# Antibody Fv variants against a RelE/ParE family toxin

The target was a bacterial type II toxin-antitoxin system RelE/ParE family toxin.

Target sequence: MHKYTVRIADSVVKKLSKLPTDVENKIVISIESLIHNPRPHGCKKLKARDGYRVRVGDYRIIYQIIDNILTVLVLDIGHRKDIYQ

Starting Fv, numbered sequentially along each chain: VH: EVQLQESGPSLVKPSQTLSLTCSVTGDSISSYAWSWIRKFPGNKLEYMGYIDYDGDTDYHPSLKSRISITRDTSKNQYYLQLNSVTTEDTATYYCASLNRGVWGAGTTVTVSS VL: DIVLTQSPATLSVTPGDSVSLSCRASQSVSKYLHWYQQKSHESPRLLIKYASERASGIPSRFSGSGSGTDFTLSINSVETEDFGMYFCQQADLDDVTFGGGTKLEIK

The two are predicted to dock like this:
């Protein structure tokens, strides 16, 4: 099993610090799990750009996987775009 | 090289179901997310939905009640069904892998009695 | 939804002219903006990805710039094969919307 390095963009770190603590903790746990499995159950490829997303509650974590250097780049987090009825 | 080609009827009557096939060559549809897009007369493009590498789908909310996207991995094909069409569904329909920027040439569907 | 507004709607030029096409987003899309060319009866052709990165095989006369809400596609010394439609597409987060297009036509 390969172990990936996870790098988090500065903008993501700032967004995380503004979230309620329980939400932040769940997202951080999900990001840390990418160290051991960058393609966990429920990850999806992005529609129109390179990368993947995983969901944590009402949030999405947007990231790229660079397999040849065993690196995950966390590029963004965002609230789910649509509130479904 | 990945190539996509749409096929299906060019004329569909109102209230019927529009059914299109996208045939993919050069890669497996289990490797990507695969989309349907349409271009209306007047050049307006509308993203319709996609099917993910694991078979999960996501649809534009305006079409959610009428659209179905499915696949057959053994044929390396994915499909569009659009129910209860009207003349407003007249468009050129494209299949695409948008994360790679690769599209089919499109197929024009006219909805007319 | 994020609205992409392209201007001008039509741009009439002589081969050899240099031109700029505008795409403006209703809210920031960061750098996640792509440009396509589409000629009549052809599939769209990816020109520029991520605002400024030229796609494989695209001539150097095409370039992109901008980030956030304001984006520009530049064509230095238009060639006869460049006439056709140009549209932008945003890919912020897990989203897709398209601009209305700019028609580049011969003067």
């Amino acid at each position: 099993m390969h172990k990936y390095t996870v790098r988090i963009a500065d903008s993501v770190v700032k967004k995380l610090s503004k979230l309620p603590t329980d939400v932040e903790n769940k997202i951080v746990i999900s990001i840390e799990s990418l160290i051991h499995n960058p393609r966990p159950h429920g990850c999806k490829k992005l529609k129109a750009r390179d990368g993947y997303r995983v969901r944590v509650g009402d949030y999405r974590i947007i990231y790229q996987i660079i397999d040849n250097i065993l690196t995950v780049l966390v590029l963004d987090i965002g609230h789910r775009k649509d509130i479904y009825q | 090289e990945v190539q996509l080609q749409e096929s299906g009827p060019s004329l569909v009557k109102p209230s019927q179901t529009l059914s299109l096939t996208c045939s993919v060559t050069g890669d497996s549809i289990s490797s990507y997310a695969w989309s349907w897009i349409r271009k209306f007369p007047g050049n307006k493009l509308e993203y319709m939905g996609y099917i993910d590498y694991d078979g999960d789908t996501d649809y534009h909310p305006s079409l959610k009640s009428r659209i179905s996207i499915t696949r057959d991995t053994s044929k390396n094909q994915y499909y569009l069904q659009l129910n209860s069409v009207t003349t407003e569904d007249t468009a050129t329909y494209y299949c695409a892998s948008l994360n790679r920027g690769v599209w089919g040439a499109g197929t024009t569907v006219t909805v007319s009695s | 939804d994020i609205v992409l507004t392209q201007s001008p709607a039509t741009l009439s030029v002589t081969p050899g002219d240099s031109v700029s096409l505008s795409c403006r987003a209703s809210q920031s899309v960061s750098k996640y903006l792509h440009w396509y060319q589409q000629k009549s009866h052809e599939s769209p052709r990816l020109l520029i990805k991520y605002a400024s990165e030229r796609a494989s095989g695209i001539p150097s006369r095409f370039s992109g710039s901008g980030s956030g809400t304001d984006f520009t596609l530049s064509i230095n010394s238009v060639e006869t094969e460049d006439f056709g439609m140009y549209f932008c597409q945003q890919a912020d987060l897990d989203d897709v919307t398209f601009g209305g297009g700019t028609k580049l036509e011969i003067k």

All structures and binding changes reported here were computed by modelling each variant, not measured.

## CDR-H2 and the target's lysine-rich loop

The first candidate combined VH Y50P and Y53N, replacing tyrosines that packed on target Lys47 and Lys45, respectively. Its predicted affinity far exceeded that of the starting Fv, and it became the template, the best design so far. VH Pro50 still packed on Lys47, joined by VH Ala33, while VH Asn53 added a hydrogen bond to the Lys45 backbone. Smaller side chains may have seated the target loop better despite the loss of two salt bridges, but neither replacement was tested alone.

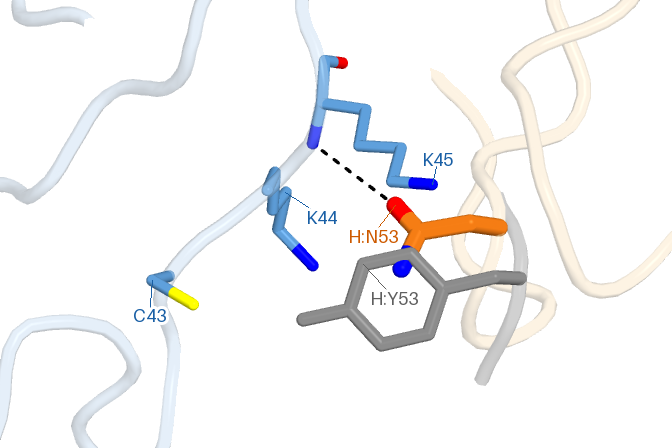
VH Y53N beside target Cys43, Lys44 and Lys45, with the old side chain gray, the new one orange and the target blue. Here and below, any dashes link polar atoms that lie close in one sampled model; the text follows the consensus of the predictions, so the two can differ.

## CDR-L3 and CDR-H1

VL D92S replaced an aspartate lying near the like-charged target Asp76. Grafting it onto the template left the modelled grip essentially unchanged, and it was not retained. The serine only grazed target Arg49, and the nearby negative charge had apparently cost little.

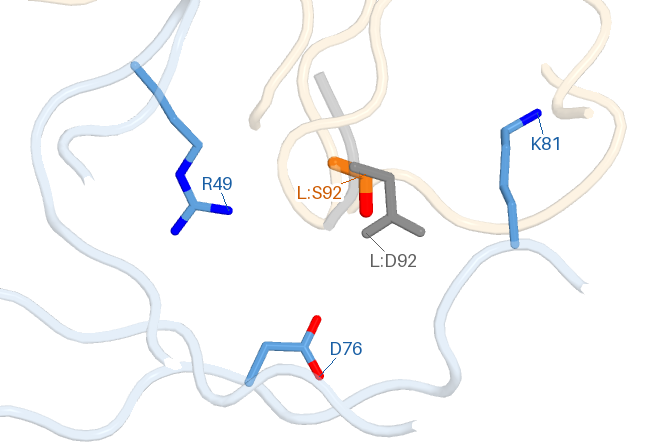
VL D92S with target Arg49, Asp76 and Lys81.

VL D94W removed an aspartate that packed on target Leu46, Lys47 and Arg53, hydrogen-bonded with Lys47 and formed a salt bridge with Arg53. The variant was predicted to perform far worse than the template and was dropped. It could not be placed reliably on the target. A bulky, neutral ring probably suited this basic site poorly.

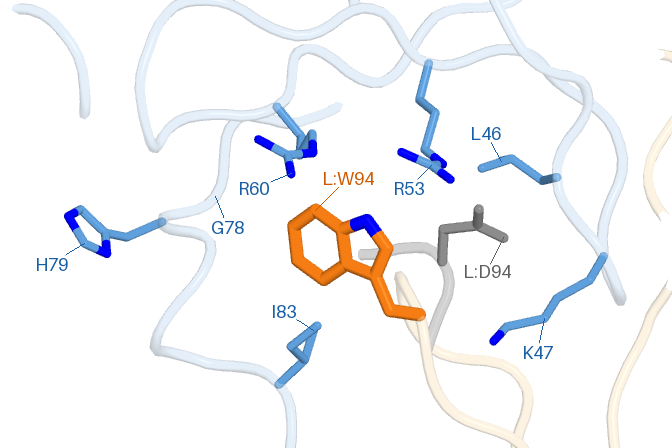
VL D94W with target Leu46, Lys47, Arg53 and Arg60.

VH Y32N changed a tyrosine in marginal contact with target Lys45. The predicted affinity exceeded that of the template, and this candidate took its place. The asparagine was equally peripheral, but hydrogen bonds appeared from VH Asn99 to the target Leu46 backbone and from the VL Leu93 backbone to target Arg49, while a few contacts with Lys44 and Lys45 faded. The benefit was presumably indirect.

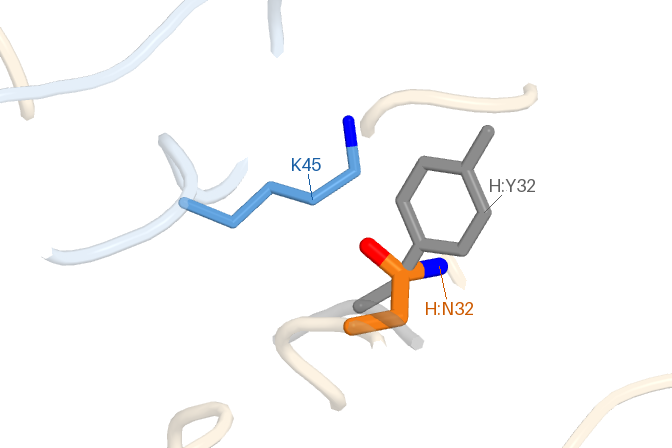
VH Y32N beside target Lys45.

## Around target Ala48 and Arg49

VL Y50K and A91K were introduced together. The tyrosine had packed on target Arg49 and hydrogen-bonded to the Asp50 backbone, and the alanine had packed on Ala48 and Arg49. The pair greatly loosened the modelled grip and was discarded. No dependable binding arrangement emerged. Crowding and repulsion near Arg49 were plausible causes, though the two lysines' effects could not be separated.

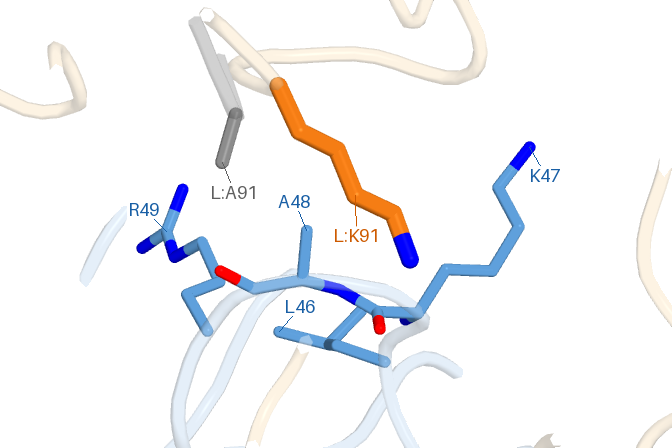
VL A91K, laid onto the template's pose, with target Leu46 through Arg49.

The next candidate paired VH N99L with VL D94S. VH Asn99 had hydrogen-bonded to the backbone of target Leu46 and Lys47 and packed on Ala48 and Arg49, while VL Asp94 engaged Leu46, Lys47 and Arg53. In the prediction, the variant performed far worse than the template, which was kept. Its position on the target was uncertain, perhaps because two polar anchors had been removed at once.

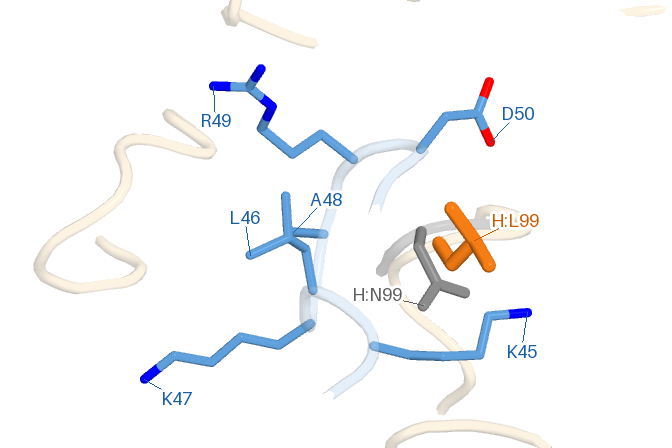
VH N99L with target Lys45 through Asp50.

VL Y50Q altered only the tyrosine that met target Arg49 and Asp50. The computed affinity trailed that of the template, so the tyrosine stayed. Glutamine made no lasting contact, and the VL Leu93 backbone lost its bond to Arg49. A flexible amide evidently could not replace the flat ring against the arginine.

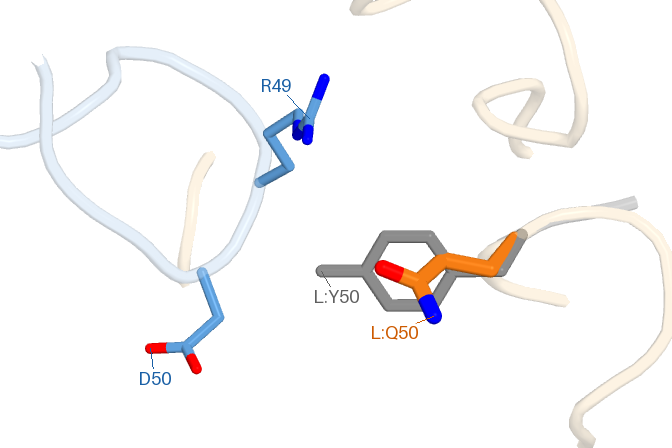
VL Y50Q with target Arg49 and Asp50.

## The flanks of target Lys47 and Arg49

VL D95G replaced an aspartate that scarcely reached target Lys47. It loosened the template's modelled grip and was not adopted. Glycine was just as marginal, but neighbouring contacts rearranged: VL Ala91 no longer packed on target Arg49, and VL Leu93 traded its hydrogen bond there for packing. Added flexibility may have unsettled CDR-L3.

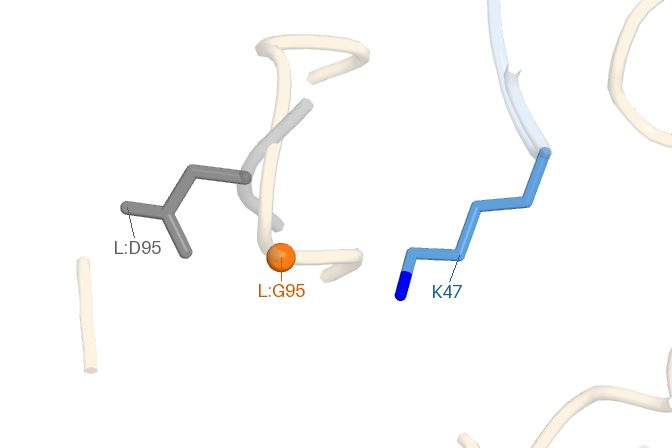
VL D95G beside target Lys47.

VH D56P and VL Y32Q replaced an aspartate salt-bridged to target Lys44 and a tyrosine that packed on and hydrogen-bonded to target Arg49. The variant was expected to perform worse than the template and was set aside. The glutamine preserved both Arg49 contacts, but the pose shifted, bringing the proline against target Gln85 and VH Asp54 to target Arg53 and Arg55. VH Asp52 lost Lys44, and VH Asn53 its bond to Lys45. This suggested a disrupted CDR-H2 anchor, although neither replacement was isolated.

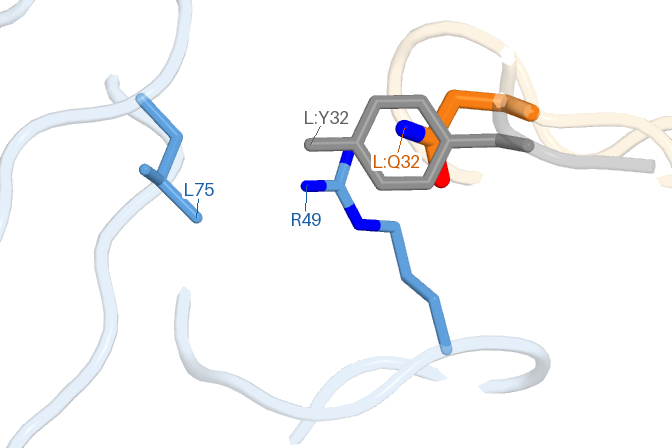
VL Y32Q with target Arg49 and Leu75.

VH A33V enlarged a residue that packed on target Lys47. The predicted affinity roughly equalled that of the template, which remained in place. Valine also reached target Lys45, and VH Tyr47 and Asp58 gained contacts with Lys47, but VL Val96 lost its own. The extra bulk seemed to be tolerated without net benefit.

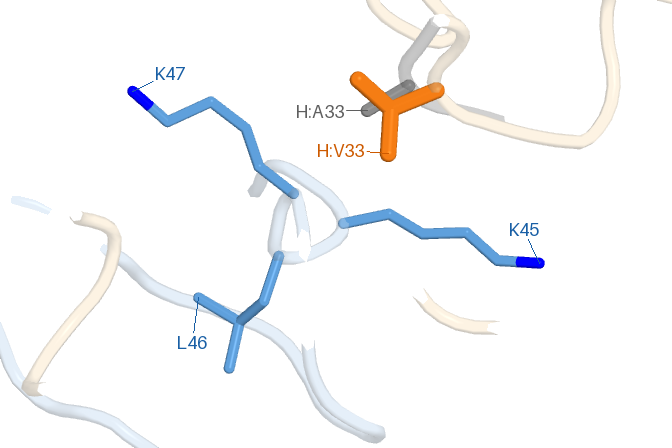
VH A33V with target Lys45, Leu46 and Lys47.

## CDR-L3 and the target's strands

VL D92T revisited the aspartate near target Asp76. Grafting it onto the template loosened the predicted grip, and it was rejected. Threonine only brushed target Arg49 and Asp76, and the VL Leu93 backbone exchanged its bond to Arg49 for one to target Arg60. As with serine, removing the charge brought no gain, and the branched side chain may also have disturbed the loop.

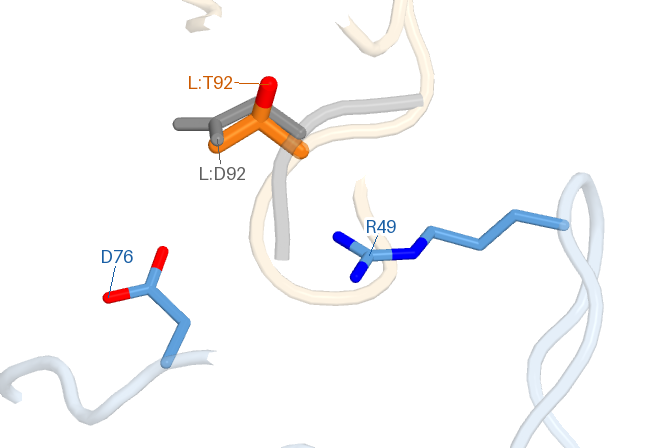
VL D92T with target Arg49 and Asp76.

VL D94Q put a neutral amide in place of the aspartate engaging target Leu46, Lys47 and Arg53. The modelled variant performed worse than the template and was not pursued. Glutamine kept a backbone hydrogen bond to Lys47 and reached target Tyr84, but the Arg53 salt bridge was gone. Every candidate lacking this carboxylate had fared worse, consistent with a need for a compact acid here.

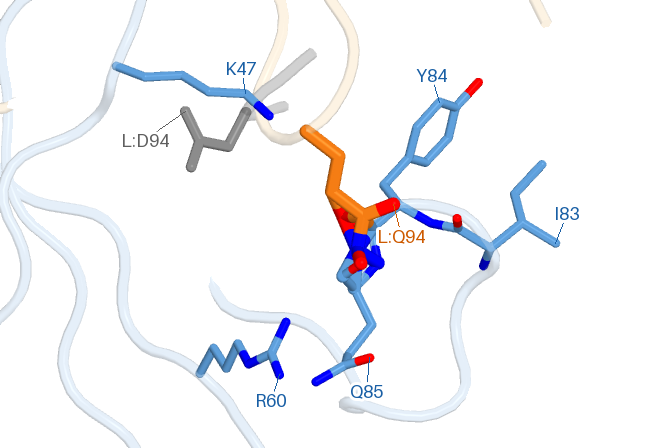
VL D94Q, with the template laid onto the new pose, near target Lys47, Arg60 and Tyr84.

VL L93F replaced a leucine that packed on target Ile62, Asp76 and Gly78 and bonded to Arg49 through its backbone. The computed affinity exceeded that of the template, and the candidate became the new template. Phenylalanine kept all these contacts and added target Arg60 and Ile77. Its broad ring probably covered the strand surface more fully.

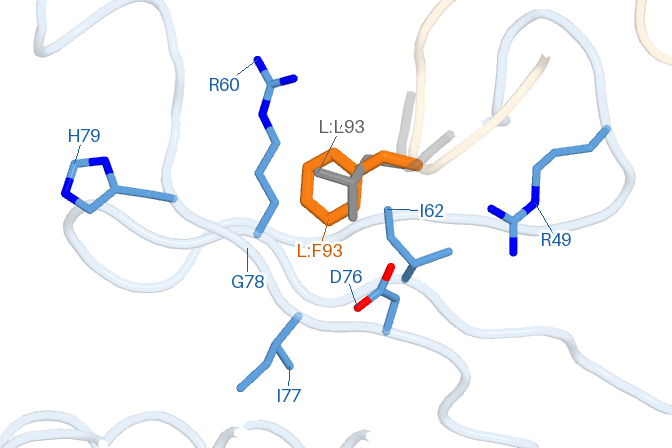
VL L93F with target Arg49, Arg60, Ile62, Asp76, Ile77 and Gly78.

## Contacts along the target's loop backbone

VL A91L enlarged the alanine lying against target Ala48 and Arg49. It greatly loosened the modelled grip and was discarded. Leucine packed on the same residues, but VL His34, VL Phe93 and VH Asn53 lost hydrogen bonds to target Ala48, Arg49 and Cys43, respectively, and VL Asp94 gained one to Ala48. Together with the earlier lysine-containing candidate, this suggested little room at this position.

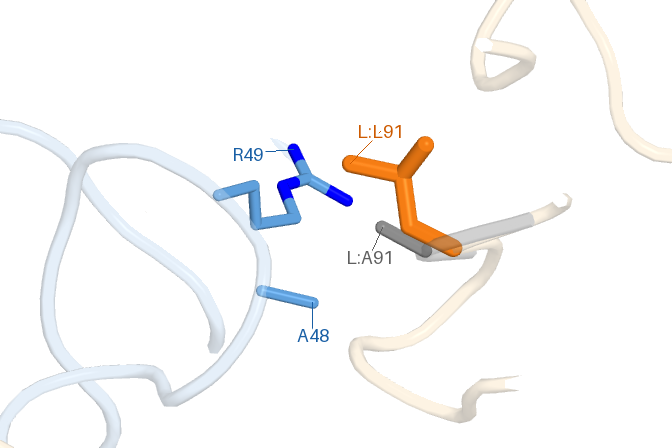
VL A91L with target Ala48 and Arg49.

VH N53S and N99F replaced two asparagines. The first hydrogen-bonded to the backbone of target Cys43 and Lys45, and the second engaged target Leu46 through Arg49. The variant was predicted to perform worse than the template, which was kept. Serine made no persistent contact, while phenylalanine kept the backbone bond to Lys47 and packing on Ala48 but lost Leu46 and Arg49. The missing amide hydrogen bonds were a likely cause, though each replacement's share was unknown.

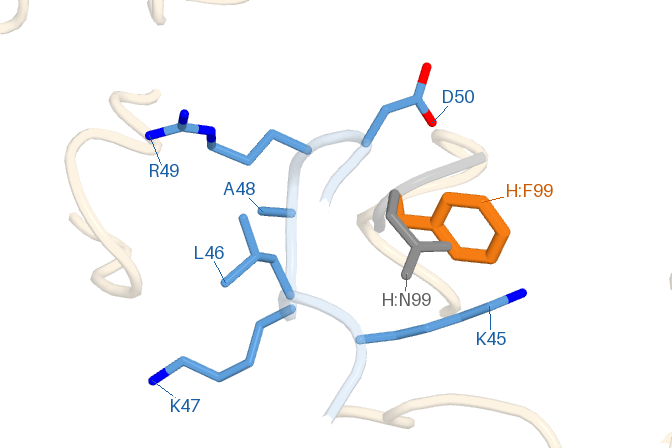
VH N99F with target Lys45 through Asp50.

VL Y50R replaced the tyrosine that packed on target Arg49 and bonded to the Asp50 backbone. The predicted affinity trailed that of the template, and the replacement was dropped. Like glutamine, arginine found no stable contact, despite the acidic Asp50 nearby. Loss of the aromatic ring was the likely common cause.

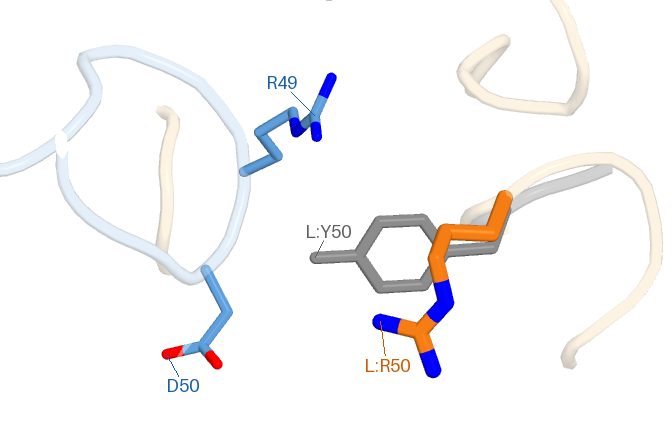
VL Y50R with target Arg49 and Asp50.

## The interface as a whole

The best design carried VH Y32N, Y50P and Y53N with VL L93F. It was confidently modelled and predicted to bind far better than the starting Fv.

Final sequence: VH: EVQLQESGPSLVKPSQTLSLTCSVTGDSISSNAWSWIRKFPGNKLEYMGPIDNDGDTDYHPSLKSRISITRDTSKNQYYLQLNSVTTEDTATYYCASLNRGVWGAGTTVTVSS VL: DIVLTQSPATLSVTPGDSVSLSCRASQSVSKYLHWYQQKSHESPRLLIKYASERASGIPSRFSGSGSGTDFTLSINSVETEDFGMYFCQQADFDDVTFGGGTKLEIK

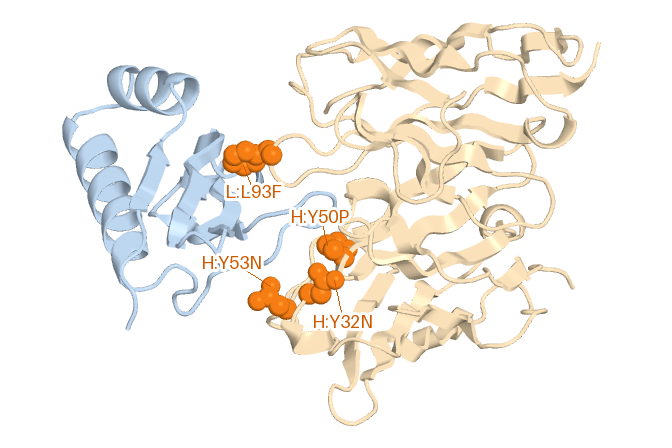
The final complex, with the target pale blue, the binder pale orange and side chains differing from the start as orange spheres.

The predictions favored a binder that followed the target's Cys43–Asp50 loop, with VH Asn53 and Asn99 and VL His34 hydrogen-bonding to its backbone. Acidic side chains met the basic residues: VH Asp52, Asp54 and Asp56 at target Lys44, and VL Asp94 at target Arg53. Compact VH Ala33 and Pro50 lay against target Lys47, and asparagine was preferred to tyrosine at VH 32. Aromatic rings suited VL 50, against target Arg49, and VL 93, over the target strands around Ile62 and Ile77.

The predictions argued against enlarging VL Ala91, neutralizing VL Asp94, replacing VL Tyr50 with a flexible polar or basic residue, or placing glycine at VL 95. Hydrophobic residues at VH 99 and proline at VH 56 also appeared unfavorable, though only in paired replacements. Removing the charge at VL 92 offered no predicted advantage.